# Mutations in a minibinder modelled against a RES domain-containing protein

The starting design was a 63-residue helical minibinder that rested two helices and a loop against its target, a RES domain-containing protein from the Cyanobacteriota/Melainabacteria group.

Target sequence: MLVYRICGARNSALDGEGSRLYGGRWNAPGRPAVYTSTHLSLAALEYLVHVDFDNLPVDLVWLKIEVPDAASIETFPGLKAPNERDAEAFGDDWLASERSLCLNVPSAVLSVERNVILNPIHSEMPNVSTLETNVFEFDDRLFKR

Starting binder: MRRRDRRATRSYRSALRVLRKRLRHGAPLPESADEMLRGYDPMGGGPAVSREDVAAALEIARR

Co-folded model of the target and the binder:
Amino acid sequence: MLVYRICGARNSALDGEGSRLYGGRWNAPGRPAVYTSTHLSLAALEYLVHVDFDNLPVDLVWLKIEVPDAASIETFPGLKAPNERDAEAFGDDWLASERSLCLNVPSAVLSVERNVILNPIHSEMPNVSTLETNVFEFDDRLFKR
Amino acid sequence: MRRRDRRATRSYRSALRVLRKRLRHGAPLPESADEMLRGYDPMGGGPAVSREDVAAALEIARR
């Protein structure tokens, strides 16, 4: 399957270092996790809702990532993202157990769509590959004067 | 272009909390706000942080 990630050009490794340092919705600081989206447009929304318009990031790239069809996947059983505490607890348990490469989760931004979290220390992680890395720019009309 | 009160924002409080947690675990502080933001991953859905709020939090955490 194909998944997508937007990040700074200097942070394009699939090592989960940013989330290890600062955490994310599905992991506390201390555990690496790689956050991806099922669509590039969803990745753009996930990025956009979490940055301040008066301090926009520069030097962005987008990654097209291939996860082998045989890769292990757990689907979070809810239709909607749980509260942040419950999402973090579930994600930390999933990461620590290494029970699958992928965790398919509801997007808190657009609940009808899914994000895919990769466990970078899972034994199947070497089978994941970045197919493309391209410059990413937000459309200027998103940032009205 | 009005600047928000950084010390009262959720972004500032979240940045300071993360930096203080790193200190309690013996991890080095980032040398600059830009260094911290290079590791920040908005796709993870963590608290929204601004460069200005991170810089302010970093100054306090260095005490």

All structures and changes in binding were computed, and none was checked by experiment.

Binder Val18 in helix 1 and Met36 in helix 2 lay against target Tyr22, while the backbone of binder Arg38 hydrogen-bonded to target Asn11. In the following loop, binder Asp41 formed a salt bridge with target Arg5, and binder Gly44 made a backbone hydrogen bond with target Arg25. The binder's Pro42, Met43 and Ala48 added packing on a target surface that included Tyr35, Tyr47 and His50.

Each candidate was made from, and compared with, the best design so far, called the reference. The starting design was the first reference.

## Gly44Pro

The loop mutation Gly44Pro left predicted affinity about the same and was not retained. Glycine had formed a backbone-to-backbone hydrogen bond with target Arg25. Proline restricts the backbone and has no amide hydrogen, but its placement was too uncertain to tell whether that bond survived.

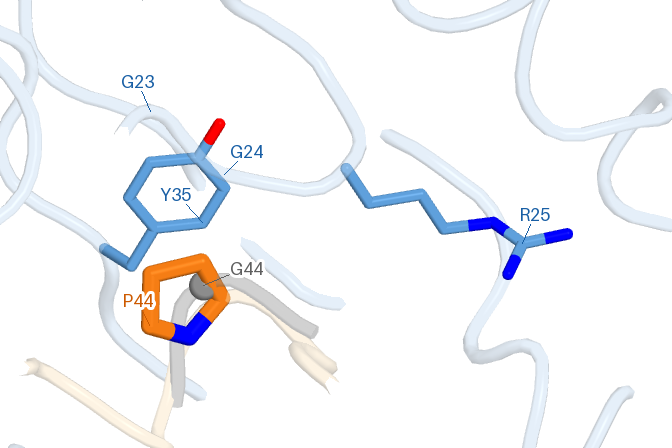
Gly44Pro, with the old residue in gray, the new one in orange, and target Gly23, Gly24, Arg25 and Tyr35 in blue. In every panel, a dashed line is a polar contact in that particular model; only those that persist from model to model count as bonds in the text.

## Arg38Glu

Reversing a charge in helix 2 with Arg38Glu was predicted neither to stabilize nor to destabilize the complex, so the reference stood. Glutamate preserved the backbone hydrogen bond to target Asn11 and added a salt bridge with target Arg10. The cost of desolvating the charges may have offset their attraction.

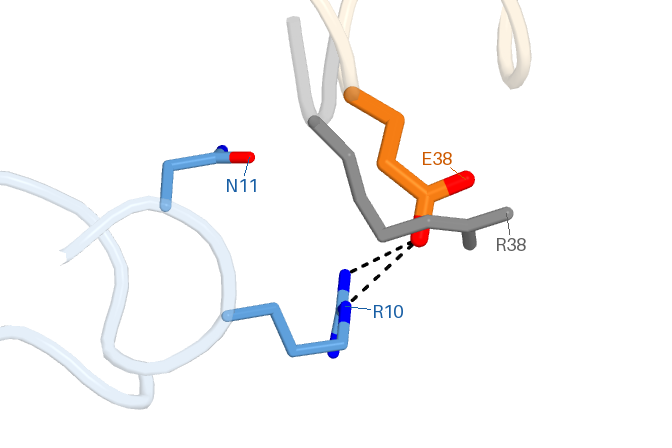
Arg38Glu beside target Arg10 and Asn11.

## Glu52Asp

Glu52Asp, in helix 3, had no clear effect on predicted affinity and was set aside. Glutamate had made no persistent target contact, and the shorter aspartate could not be placed reliably.

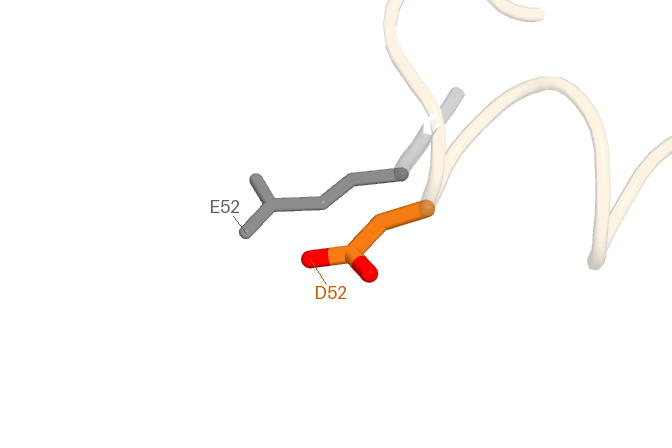
Glu52Asp, with no target residue near enough to draw.

## Met43Glu

Predicted affinity held steady with the loop mutation Met43Glu, which was not adopted. Methionine had nestled among target Arg5, Ile6, Tyr35, Thr36 and Ala43. Glutamate instead lay against target Gly24, Arg25 and Tyr35 and hydrogen-bonded to the Arg25 backbone. Binder Gly44 lost its own bond to that residue, while binder Arg22 gained contact with target Leu21. These gains and losses may have roughly cancelled.

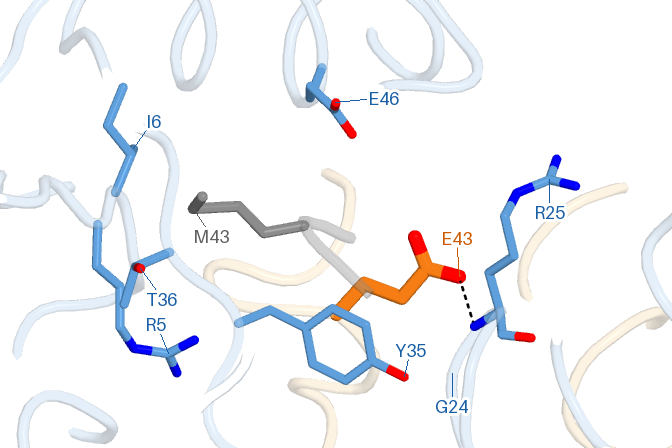
Met43Glu among target Arg5, Ile6, Gly24, Arg25, Tyr35, Thr36 and Glu46.

## Arg51Pro

The helix 3 candidate Arg51Pro roughly matched the reference in predicted affinity and did not replace it. Arginine had only grazed target Asn55, so there was probably little to lose. The proline's position was uncertain.

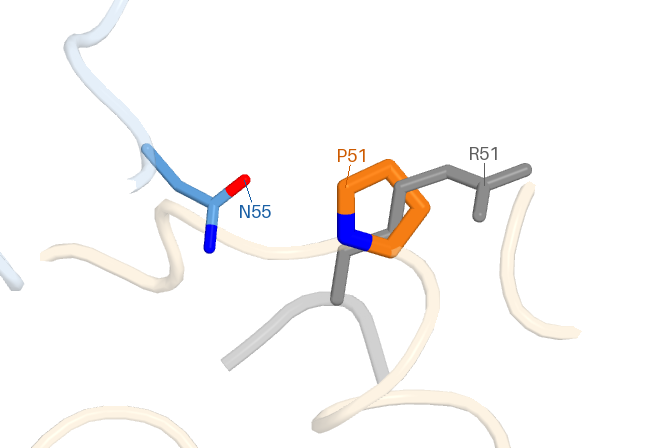
Arg51Pro near target Asn55.

## Glu52Asn

Removing a helix 3 charge with Glu52Asn made no appreciable difference to predicted affinity, and the reference was kept. Neither side chain engaged the target consistently. Together with Glu52Asp, this suggested that the position contributed little to the interface.

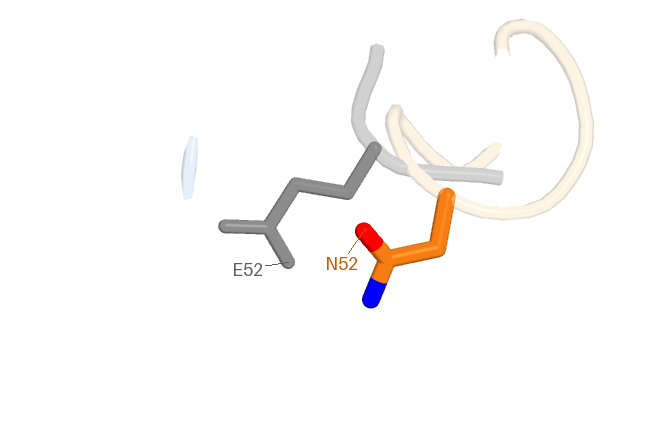
Glu52Asn, with no target residue within drawing distance.

## Arg22Ala

With Arg22Ala in helix 1, the complex was predicted to be about as stable as before, and the mutation was dropped. A glancing contact with target Leu21 gave way to an equally marginal one with target Pro29. Neither residue appeared to offer much in this background.

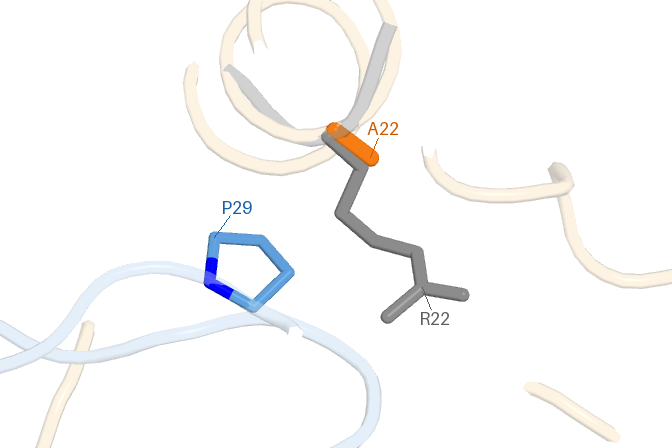
Arg22Ala near target Pro29, with the old binder superimposed on the new pose.

## Arg4His

Arg4His, in the binder's N-terminal loop, was neutral for predicted affinity and was not carried forward. Neither residue held a lasting contact with the target. Elsewhere, binder Val49 came to rest against target Pro57, without evident benefit.

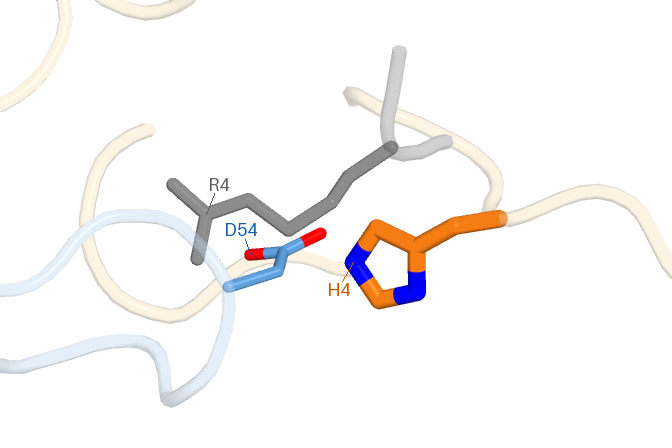
Arg4His and target Asp54, with the old binder overlaid on the new pose.

## Gly46Tyr

Adding an aromatic ring to the loop through Gly46Tyr left predicted affinity essentially unchanged, and glycine was retained. It had brushed target His50, whereas tyrosine lay against target Gly23 and Gly24. The contacts did not explain why this extra packing brought no gain.

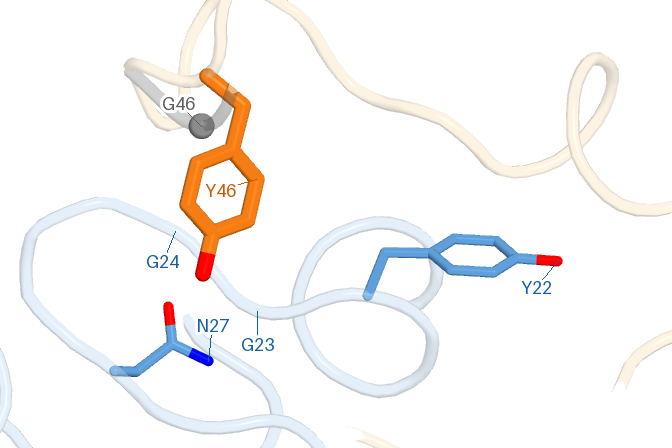
Gly46Tyr alongside target Tyr22, Gly23, Gly24 and Asn27.

## Arg51Glu

No shift in predicted affinity emerged from Arg51Glu in helix 3, so the reference remained. The faint contact with target Asn55 disappeared, and glutamate found no regular partner. As with proline, the result suggested a peripheral position.

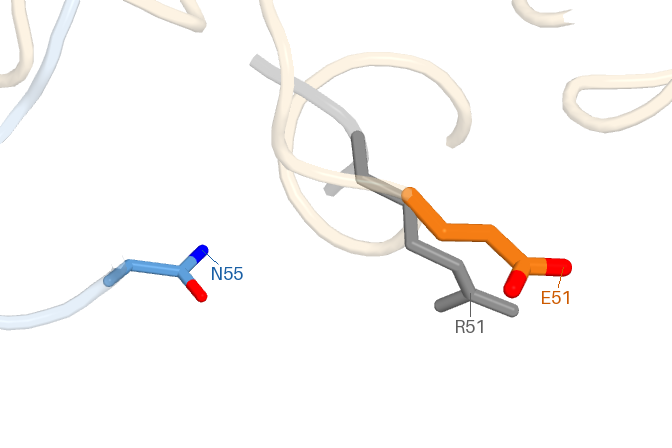
Arg51Glu shown with target Asn55.

## Met36Ile

Met36Ile, in helix 2, was predicted to leave the stability of the complex much as it was and was not kept. Methionine had leaned on target Tyr22. The β-branched isoleucine was not positioned with confidence, leaving the fate of that contact unclear.

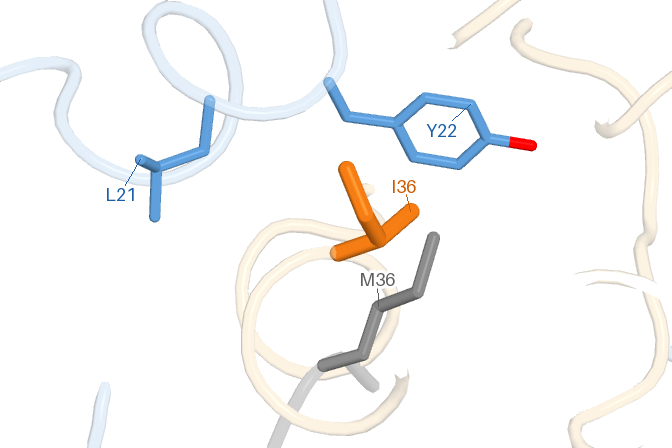
Met36Ile near target Leu21 and Tyr22.

## Met36Leu

Met36Leu also gave about the same predicted affinity, and methionine stayed. Leucine maintained the contact with target Tyr22, suggesting that another hydrophobic side chain of similar size could cover the ring equally well.

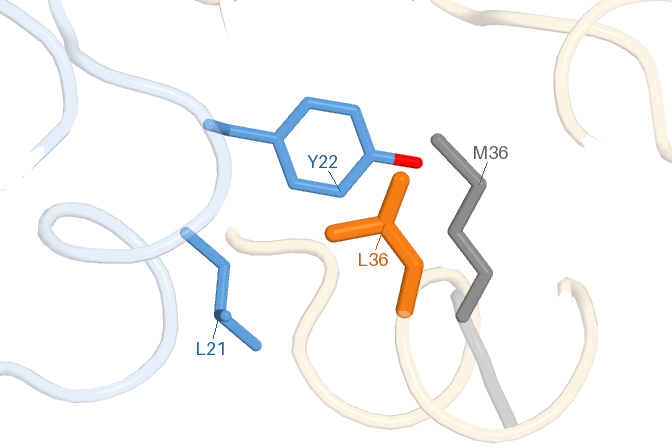
Met36Leu beside target Leu21 and Tyr22.

## Gly44Ala

Predicted affinity increased greatly with the loop mutation Gly44Ala, and this candidate became the reference. Alanine kept the backbone hydrogen bond with target Arg25 and added packing against Tyr35, on a target strand. Nearby, binder Pro42 gained contact with target His50, while binder Met43 lost contact with target Ile6.

The methyl group plausibly filled a small space beside the aromatic ring while limiting the loop's flexibility. Proline had given no gain here, so stiffness alone seemed insufficient; small size and an ordinary backbone may also have mattered.

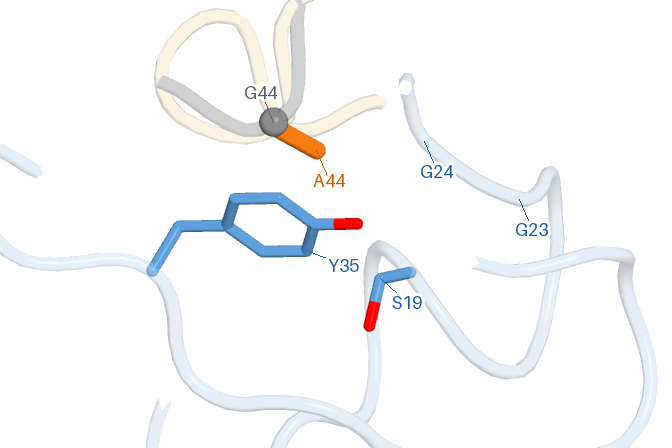
Gly44Ala with target Ser19, Gly23, Gly24 and Tyr35.

## Lys21Arg

Lys21Arg, in helix 1, was predicted to stabilize the complex strongly and was carried forward with Gly44Ala. In the reference, lysine had rested on target Pro29 and formed a salt bridge with target Glu88. Arginine preserved both interactions and added hydrogen bonds to the backbone of target Gly24 and Asn27. Binder His25 also gained packing against target Pro29, as did binder Ala48 against target Val51.

Arginine's broad guanidinium group can donate hydrogen bonds in several directions, which probably let it engage the target loop while still pairing with the acid.

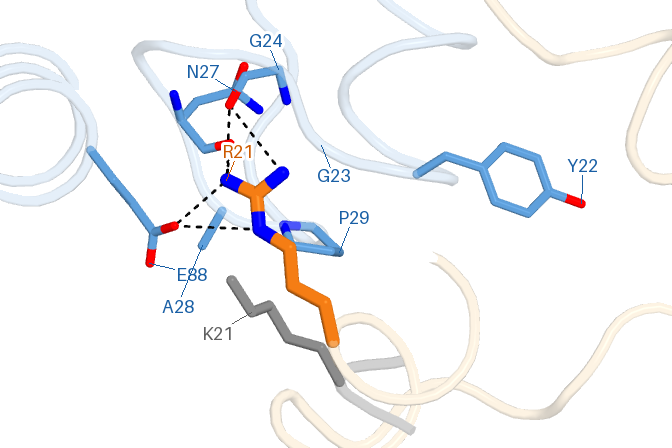
Lys21Arg among target residues including Gly24, Asn27, Pro29 and Glu88.

## Arg22Val

At the next position in helix 1, Arg22Val increased predicted affinity and joined the reference. In the Gly44Ala+Lys21Arg background, arginine had hydrogen-bonded to the backbone of target Leu21 and lain against target Tyr22. Valine gave up that bond but contacted both Tyr22 and Pro29 of the target, while binder Val18 lost its contact with Tyr22.

A compact, branched hydrophobic group may have suited the space between these rings. Alanine had perhaps been too small, although it was tested in a different background.

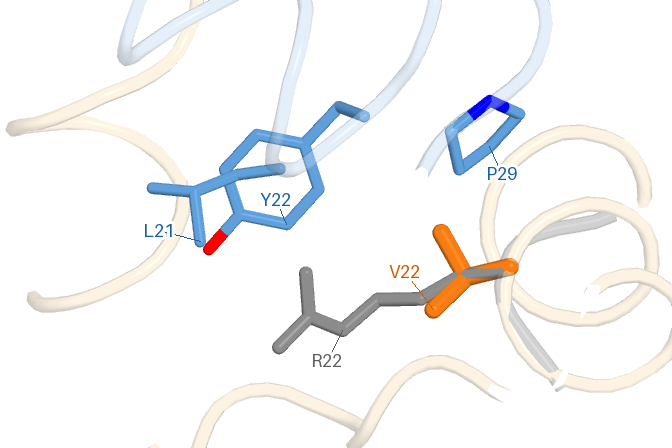
Arg22Val with target Leu21, Tyr22 and Pro29.

## Gly45Ser

The loop mutation Gly45Ser decreased predicted affinity and was discarded. Glycine had only skimmed target Arg25 and His50, whereas serine hydrogen-bonded to the backbone of target Gly23. Binder Val18, Arg21 and Met43 gained contacts with target Tyr22, Gly23 and Ile6, respectively. However, binder Pro42 lost its packing against target His50 and Val51, and binder Met43 parted from target Tyr47. The new bond may have drawn the loop away from more valuable contacts.

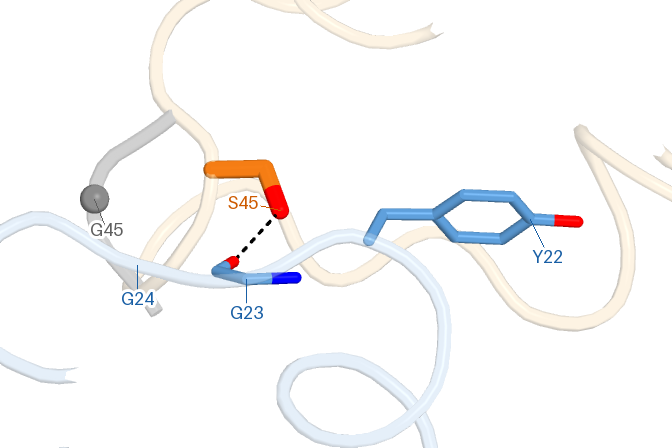
Gly45Ser near target Tyr22, Gly23 and Gly24, with the old binder aligned to the new pose.

## Ser50Glu

Ser50Glu, just before helix 3, was predicted to destabilize the complex, so the reference was retained. Serine had made only light contact with target Asp52 and Asn55. Glutamate pressed against Asp52, probably bringing like charges unfavorably close. A regained contact between binder Met43 and target Ile6 evidently did not compensate.

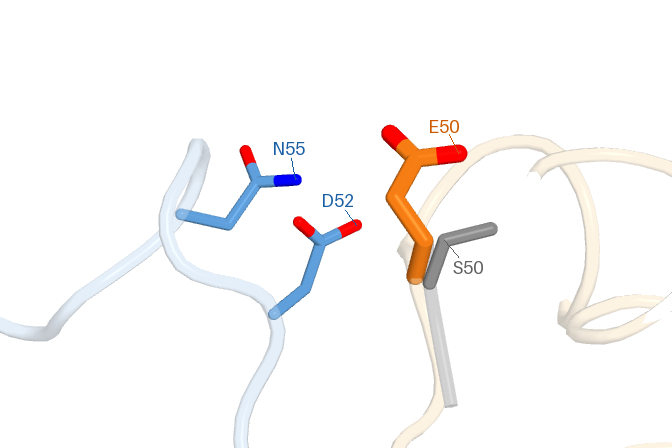
Ser50Glu beside target Asp52 and Asn55.

## Gly44Ala+Lys21Arg+Arg22Val

The best design overall combined Gly44Ala+Lys21Arg+Arg22Val. Its predicted affinity was far higher than that of the starting design, and its interface was modelled with confidence.

Final binder: MRRRDRRATRSYRSALRVLRRVLRHGAPLPESADEMLRGYDPMAGGPAVSREDVAAALEIARR

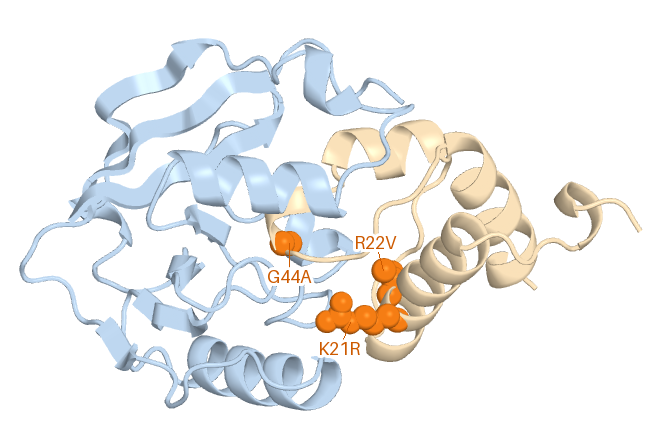
The final complex, with the target in pale blue, the binder in pale orange, and the side chains changed by Gly44Ala+Lys21Arg+Arg22Val as orange spheres.

On binder helix 1, the predictions favored arginine at position 21, linking target Glu88 to the backbone of Gly24 and Asn27, and a compact hydrophobic residue such as valine at 22, against target Tyr22 and Pro29. Binder Pro30, Met36 and Tyr40 also surrounded Tyr22, with leucine tolerated at 36. Binder Arg17 paired with target Glu84, and binder His25 covered target Ala28 and Pro29, although neither was varied.

In the binder loop, the predictions favored alanine at 44, small enough to meet target Tyr35 while keeping the backbone bond to Arg25. The best design also kept binder Asp41 paired with target Arg5, and nonpolar binder residues at 42, 43 and 48 over the target's Tyr47, His50 and Val51 patch, although glutamate was tolerated at 43 in the starting background. Mutations at binder positions 4, 38, 46, 51 and 52 offered no clear gain. The predictions favored keeping glycine over serine at binder position 45, avoiding hydrogen bonds gained at the expense of loop packing there, and avoiding an acidic side chain at 50, next to target Asp52.